Side-chain substitutions in a minibinder against a bacterial phosphoesterase

The target is a bacterial phosphoesterase, with the sequence: MRIGVMSDTHGGLESWVEIINGVFFDVDLILHAGDIFYHGIRNPQPEGYDTLNLALSINNLKKPLVICKGNCDSEVDQVGVDIPIQSPYALCHFNGLNILLHHGHLLSDEEAVRLALHWNYGISISGHTHIAQLEQKENIVFLNPGSHSLPKGDGIPTVAIIETKGGKAMIDIIDYQQAKSLNHLVME

The starting binder has the sequence: MRSFSDLTEKEKRELFDKIQPRIVKFQERRKKNDPELTEEKFQKLLKKMKKNFEESVSIIMAN

In silico complex, binder last:
């Protein structure tokens, strides 16, 4: 099973189209950690900014998509998007993986850890920072896919892939322009 | 930076024409690192991917 993980699209239609037809072409489902449509007052518009065509592309997506709500996402977005935008987080269960999907603006790090431990969630996926992160602490994997449209930190646009095989989960942060894993973790 | 809606139809088509080679290049690099992705499976993947890309672009261009 292959899971595409992305976040902080901020209306960036150009990179969205590249990802869903490229690195995510053969994933079984997509998880989006929020900030889908609007650039917000603190960010520039990403390349190919178009909220309407992004919503249409989401509605025409032939893969399951789970979206949690980010701080830049609006209540009116749900009028134009056929799938629920879930708040304050989404709880996901796929092939024995228990995933806490949240944006990171409503849950403190401590609250996210508490929820993950309480419900036995092995992976916490977040966004918000636009900085890719992959690490394991206290048997919980913390994954931030970064932003594919407005990357911060090293400026490399990224997504993540979670792949399950043989009772293991393999997690990669991907530079999709170079087709290169920037960080790799195996979760048993 | 210009938003996508400010582009002409020609400019939009040129944008998508630049994306398609990047998608193909990604899959070529992925093939090098995946011994289970045979040449036959890879060519079928590319054909399906290019078709899906053009369908996606057609929906966007129709609006």

All complex structures and binding effects described here are computed, not measured.

Trial 1 makes the substitution F53H in the binder's second helix. Its predicted affinity is severely compromised relative to the starting design. F53 rests against target V17 and N21, whereas the histidine variant has no reliable docked position. A smaller, more polar ring is probably a poor partner for the valine. The starting design remains the baseline.

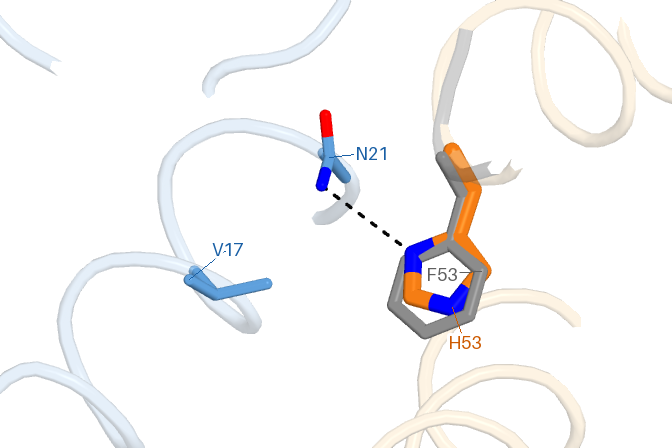
F53H beside target V17 and N21, with the old side chain gray, the new one orange and target residues blue. Throughout, dashed lines are the polar contacts of just the one model drawn; the description keeps to bonds found in a majority of the models.

Trial 2 makes R2Y in the binder's N-terminal loop. The predicted effect is that binding gets stronger. The arginine has no lasting contact, but the tyrosine hydrogen-bonds to target E14, lies against E47 and G48, and pairs its backbone with G48 and Y49. A ring with a polar tip appears to anchor the loop, outweighing the loss of binder R22's salt bridge to target E14. This variant becomes the baseline.

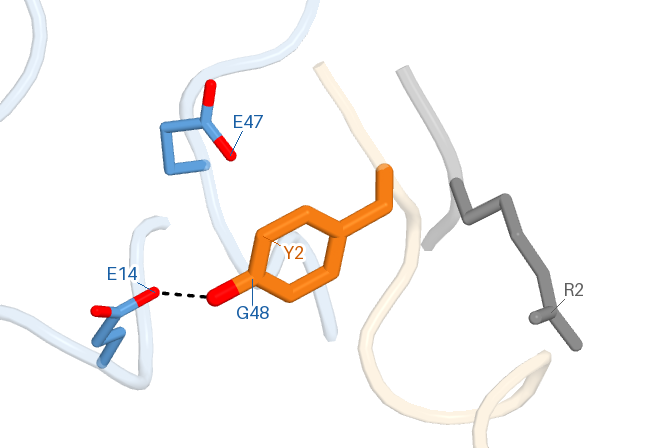
R2Y with target E14, E47 and G48.

In trial 3 the binder undergoes F53G, and its complex is expected to form far less readily. F53 touches target N21 in the baseline; with glycine, no dependable arrangement emerges. Glycine removes the side chain and tends to destabilize helices. Together with F53H, this suggests a need for nonpolar bulk, perhaps for the binder's fold as well as its interface. The baseline is kept.

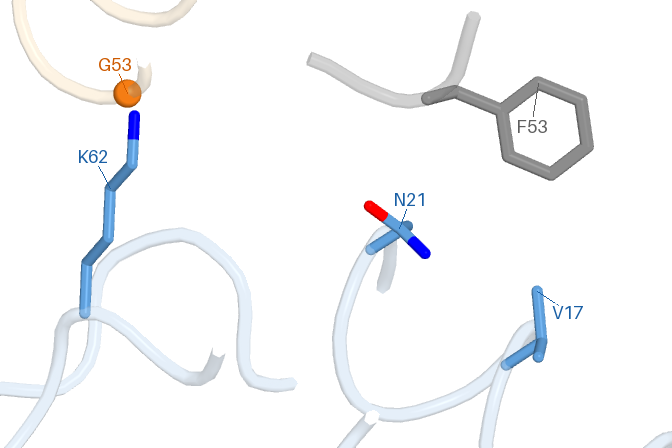
F53G, laid onto the earlier design's pose, with target V17, N21 and K62.

The I23M variant of trial 4 shows reduced predicted binding. In the binder's first helix, isoleucine meets target N21, and methionine reaches both N21 and G22. The contacts do not explain the decline, although a more flexible side chain may cost more to immobilize. I23 stays.

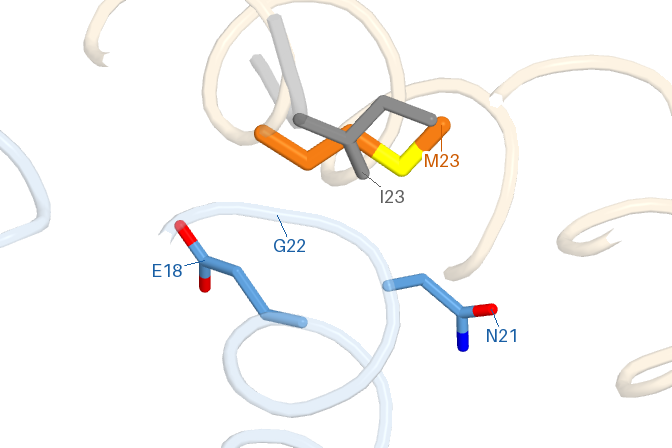
I23M with target E18, N21 and G22.

Trial 5 combines S5R, K48E and N52Q, and predicted affinity is improved. Loop residue S5 only grazes target Y49 and D50, while arginine lies along D50 and forms a salt bridge with it. In the second helix, positions 48 and 52 both keep their contact with target F25, and the longer Q52 adds hydrogen bonds to N21 and the backbone of I20. Either set of new polar contacts could help, but the trial does not separate them. All three substitutions enter the baseline.

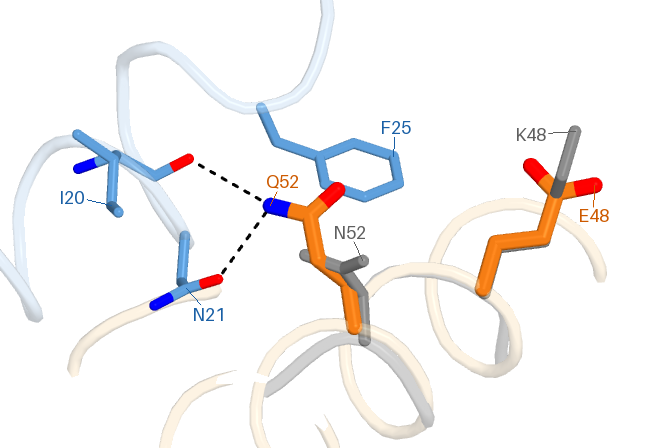
N52Q and K48E with target I20, N21 and F25.

Trial 6 makes I60V near the end of the second helix. The predicted effect is that binding gets much weaker. Isoleucine sits against target L13 and N53, but valine, one carbon shorter, holds no steady contact. The binder shifts: its K18 forms salt bridges with target E14 and E47, while its Y2 loses hydrogen bonds to E14 and G48. The reach of I60 seems to help seat the whole binder, and it is retained.

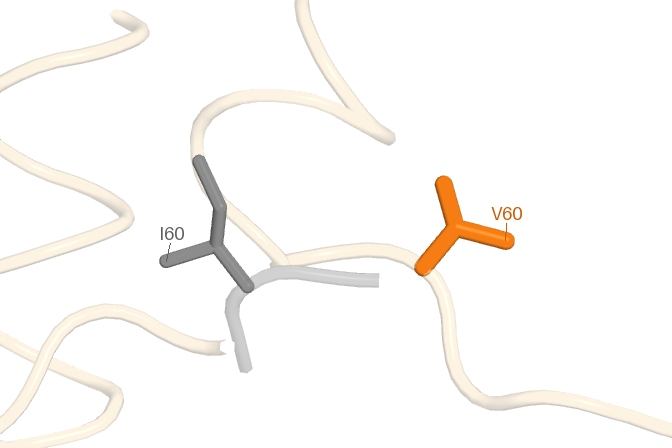
I60V, with the old binder laid onto the new pose and no target residue close enough to draw.

With S3Y, R5D and M49V in trial 7, the complex is expected to form about as readily as before. Position 3 trades a hydrogen bond to the backbone of target Y49 for one to Q45, and its ring lies against both. D5 replaces the salt bridge with a like charge near target D50. V49 keeps methionine's contact with target F25 but not G22. Gains and losses may cancel, so no single substitution can be called neutral. The baseline is unchanged.

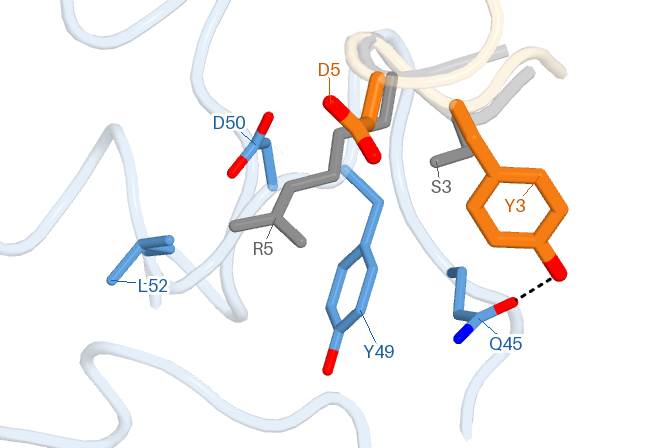
S3Y and R5D with target Q45, Y49, D50 and L52.

The S56M variant of trial 8 shows essentially unchanged predicted binding. Serine in the second helix hydrogen-bonds to target N21; methionine instead spreads across V17, I20 and N21. The added nonpolar contact may just repay the lost hydrogen bond. The baseline keeps serine.

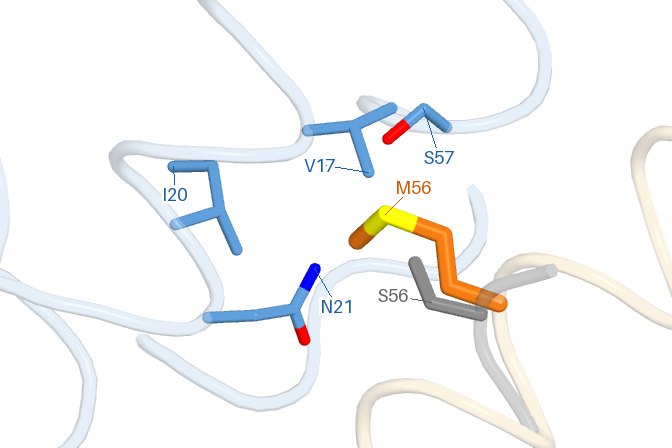
S56M with target V17, I20, N21 and S57.

Trial 9 combines R30D, E36P and I59F, and predicted affinity is severely compromised. In the baseline, binder R30 forms a salt bridge with target D26, despite lying near target R2. Binder E36 pairs with target K165, and I59 touches L56 and N60. The variant cannot be placed with confidence. Charge reversal beside D26, a proline-constrained loop and a bulkier residue at 59 are all plausible causes. None is carried forward.

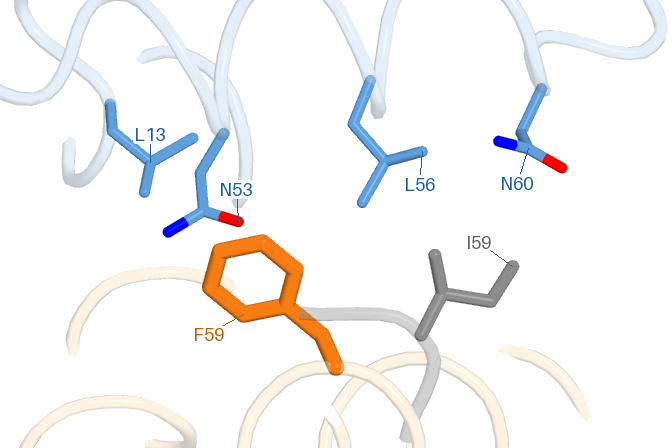
I59F, laid onto the earlier design's pose, with target L13, N53, L56 and N60.

Trial 10 makes Y2H, M49H and N63T. The expected effect is that binding gets much weaker. H2 merely brushes target G48, giving up tyrosine's side-chain and backbone hydrogen bonds. H49 still meets target F25 and exchanges contact with G22 for a hydrogen bond to the backbone of N21. T63 preserves the hydrogen bond to target N53 but leaves L56. Given trial 2, losing the tyrosine is the leading suspect, though it is not isolated here. The baseline stands.

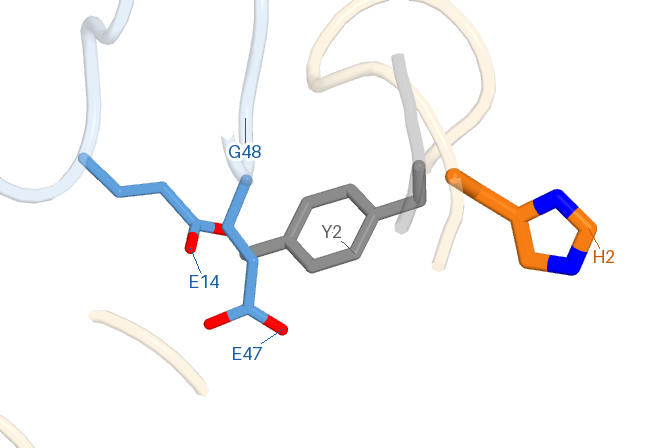
Y2H with target E14, E47 and G48.

If the binder undergoes M1G, Q27F and S56M, as in trial 11, its complex is expected to form more readily. G1 gives up methionine's contact with target P44 for a backbone hydrogen bond with Q45, and binder Y2 gains one with P46. Glycine's flexibility may let the two chains lie closer. In the first helix, F27 replaces a hydrogen bond to the backbone of target G22 with packing against G22 and F25. M56 again loses serine's hydrogen bond and covers target V17 and I20. Since S56M alone made little difference, the gain probably involves the other substitutions. All three join the baseline.

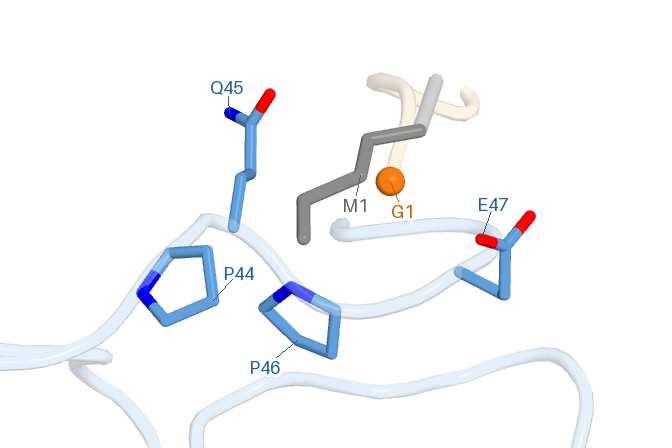
M1G with target P44, Q45, P46 and E47.

The variant of trial 12, carrying S3I, R5E and R22Y, shows greatly reduced predicted binding. S3 has little contact to lose, but binder R5 pairs with target D50 and hydrogen-bonds to T51, and R22 bridges E14 and E18. No convincing complex is found for the variant. Removing two positive charges and adding a negative one probably suits this acidic surface poorly. An acid at position 5 was tolerated in trial 7, so R5E may not be enough to explain the result. The baseline is kept.

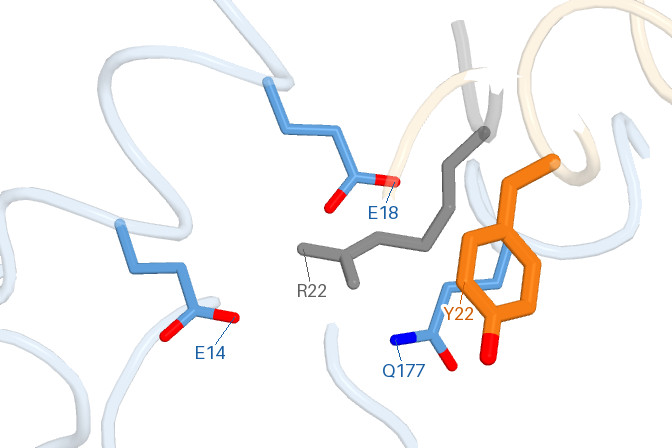
R22Y, laid onto the earlier design's pose, with target E14, E18 and Q177.

Trial 13 makes F4Y, and predicted affinity is compromised. Binder F4 nestles among target L13, G48 and D50 and pairs its backbone with Y49. Tyrosine maintains none of this, and the neighboring bonds from binder Y2 to target P46 and from R5 to D50 also disappear. The site may have no room for a hydroxyl, or no partner for one. F4 stays.

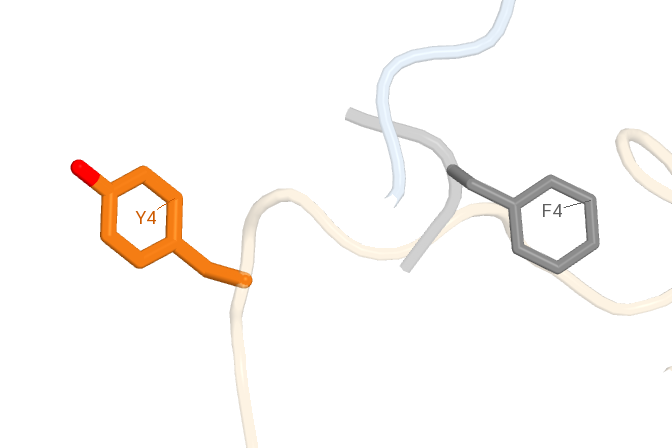
F4Y, with the old binder laid onto the new pose and no target residue close enough to draw.

Trial 14 makes R5Y. The predicted effect is that binding gets weaker. Arginine's links to target D50 and T51 give way to ring contacts with Q45 and Y49. Binder G1 and Y2 lose hydrogen bonds, while L7 moves against target G48 and D6 comes close to the like-charged D50. Since trial 7 lost the salt bridge without a net penalty, this rearrangement of the loop may matter more than the missing charge. R5 is retained.

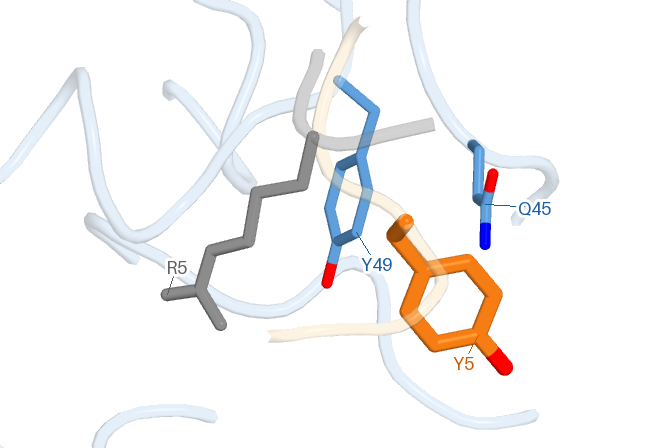
R5Y, with the old binder laid onto the new pose, near target Q45 and Y49.

With F16L, F26D and Q52H in trial 15, the complex is expected to form less readily. L16 loses phenylalanine's hold on target V17. Binder F26 spans target G22, V23, Y176 and A179, whereas aspartate touches only A179. H52 keeps the contacts with target N21 and F25 but not the hydrogen bond to I20. Reduced nonpolar coverage by the first helix is a reasonable explanation, though all three positions lose something. The baseline is unchanged.

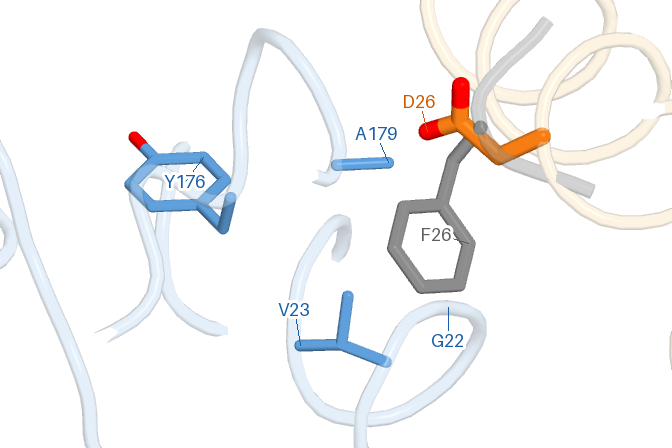
F26D with target G22, V23, Y176 and A179.

The R29L, E48D and E55K variant of trial 16 shows about the same predicted binding. L29 still touches target A179 but loses arginine's contact with Q178 and hydrogen bond to the backbone of Q177. D48, like glutamate, meets target F25, and K55 forfeits a salt bridge with target K62. The lost polar contacts appear to contribute little, perhaps because water competes for them. These substitutions are not adopted.

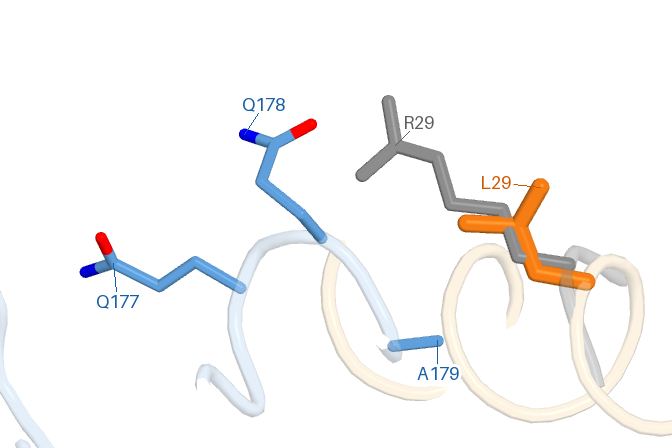
R29L with target Q177, Q178 and A179.

Trial 17 combines Y2F, F4K and F26L, and predicted affinity is compromised. F2 lacks the hydroxyl for bonding to target E14, and K4 brings a charge to a site next to target L13. Neither keeps any of its predecessor's contacts, and binder R5 loses its salt bridge. L26, like aspartate earlier, reaches only target A179, suggesting that nonpolar character alone cannot replace the broad ring. The individual costs are unresolved, and the baseline stands.

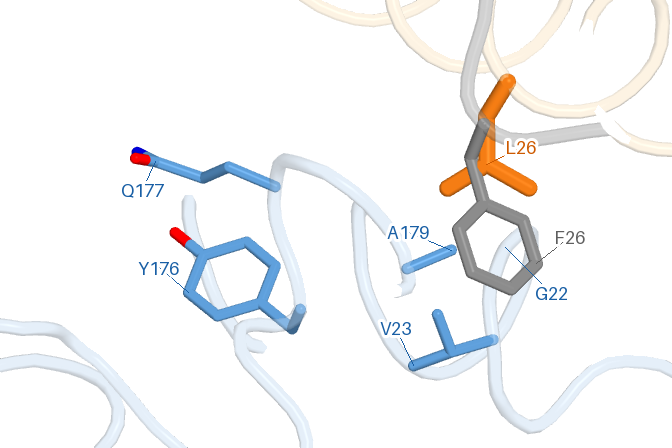
F26L with target G22, V23, Y176, Q177 and A179.

The best design is therefore that of trial 11, carrying M1G, R2Y, S5R, Q27F, K48E, N52Q and S56M. Its modelled interface is confident, and it is predicted to bind far better than the starting design.

Its sequence is: GYSFRDLTEKEKRELFDKIQPRIVKFFERRKKNDPELTEEKFQKLLKEMKKQFEEMVSIIMAN

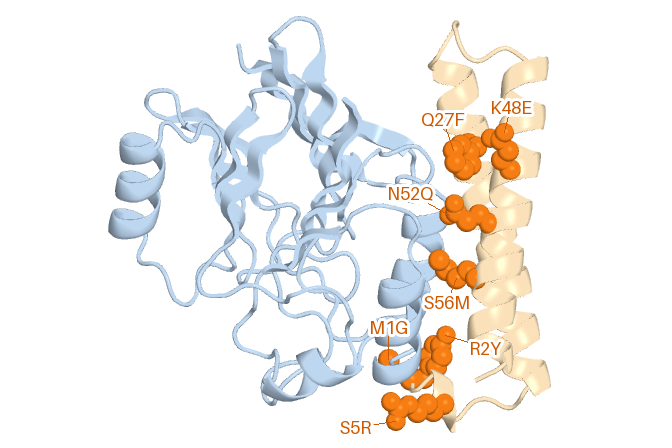
The final complex, with the target pale blue, the binder pale orange and side chains that differ from the start as orange spheres.

Against this target, the predictions favor an N-terminal loop that pairs its backbone with target residues 45 to 49. Single substitutions support tyrosine at binder position 2, bonding to target E14, phenylalanine at 4 beside L13, and arginine over tyrosine at 5 beside D50. In the helices they support phenylalanine at 53 against target V17 and N21, isoleucine at 60 against L13, and isoleucine over methionine at 23.

Combined substitutions give more limited support to phenylalanines at binder positions 16, 26 and 27, covering target V17, V23, F25 and Y176. The same holds for glycine at 1, glutamine at 52, and arginines at 22 and 30 facing target E14, E18 and D26. Binder positions 29, 48, 55 and 56 appear more permissive. The predictions disfavor shrinking the nonpolar anchors, making them more polar, stripping positive charge from the binding face, and disturbing the loop's backbone pairing.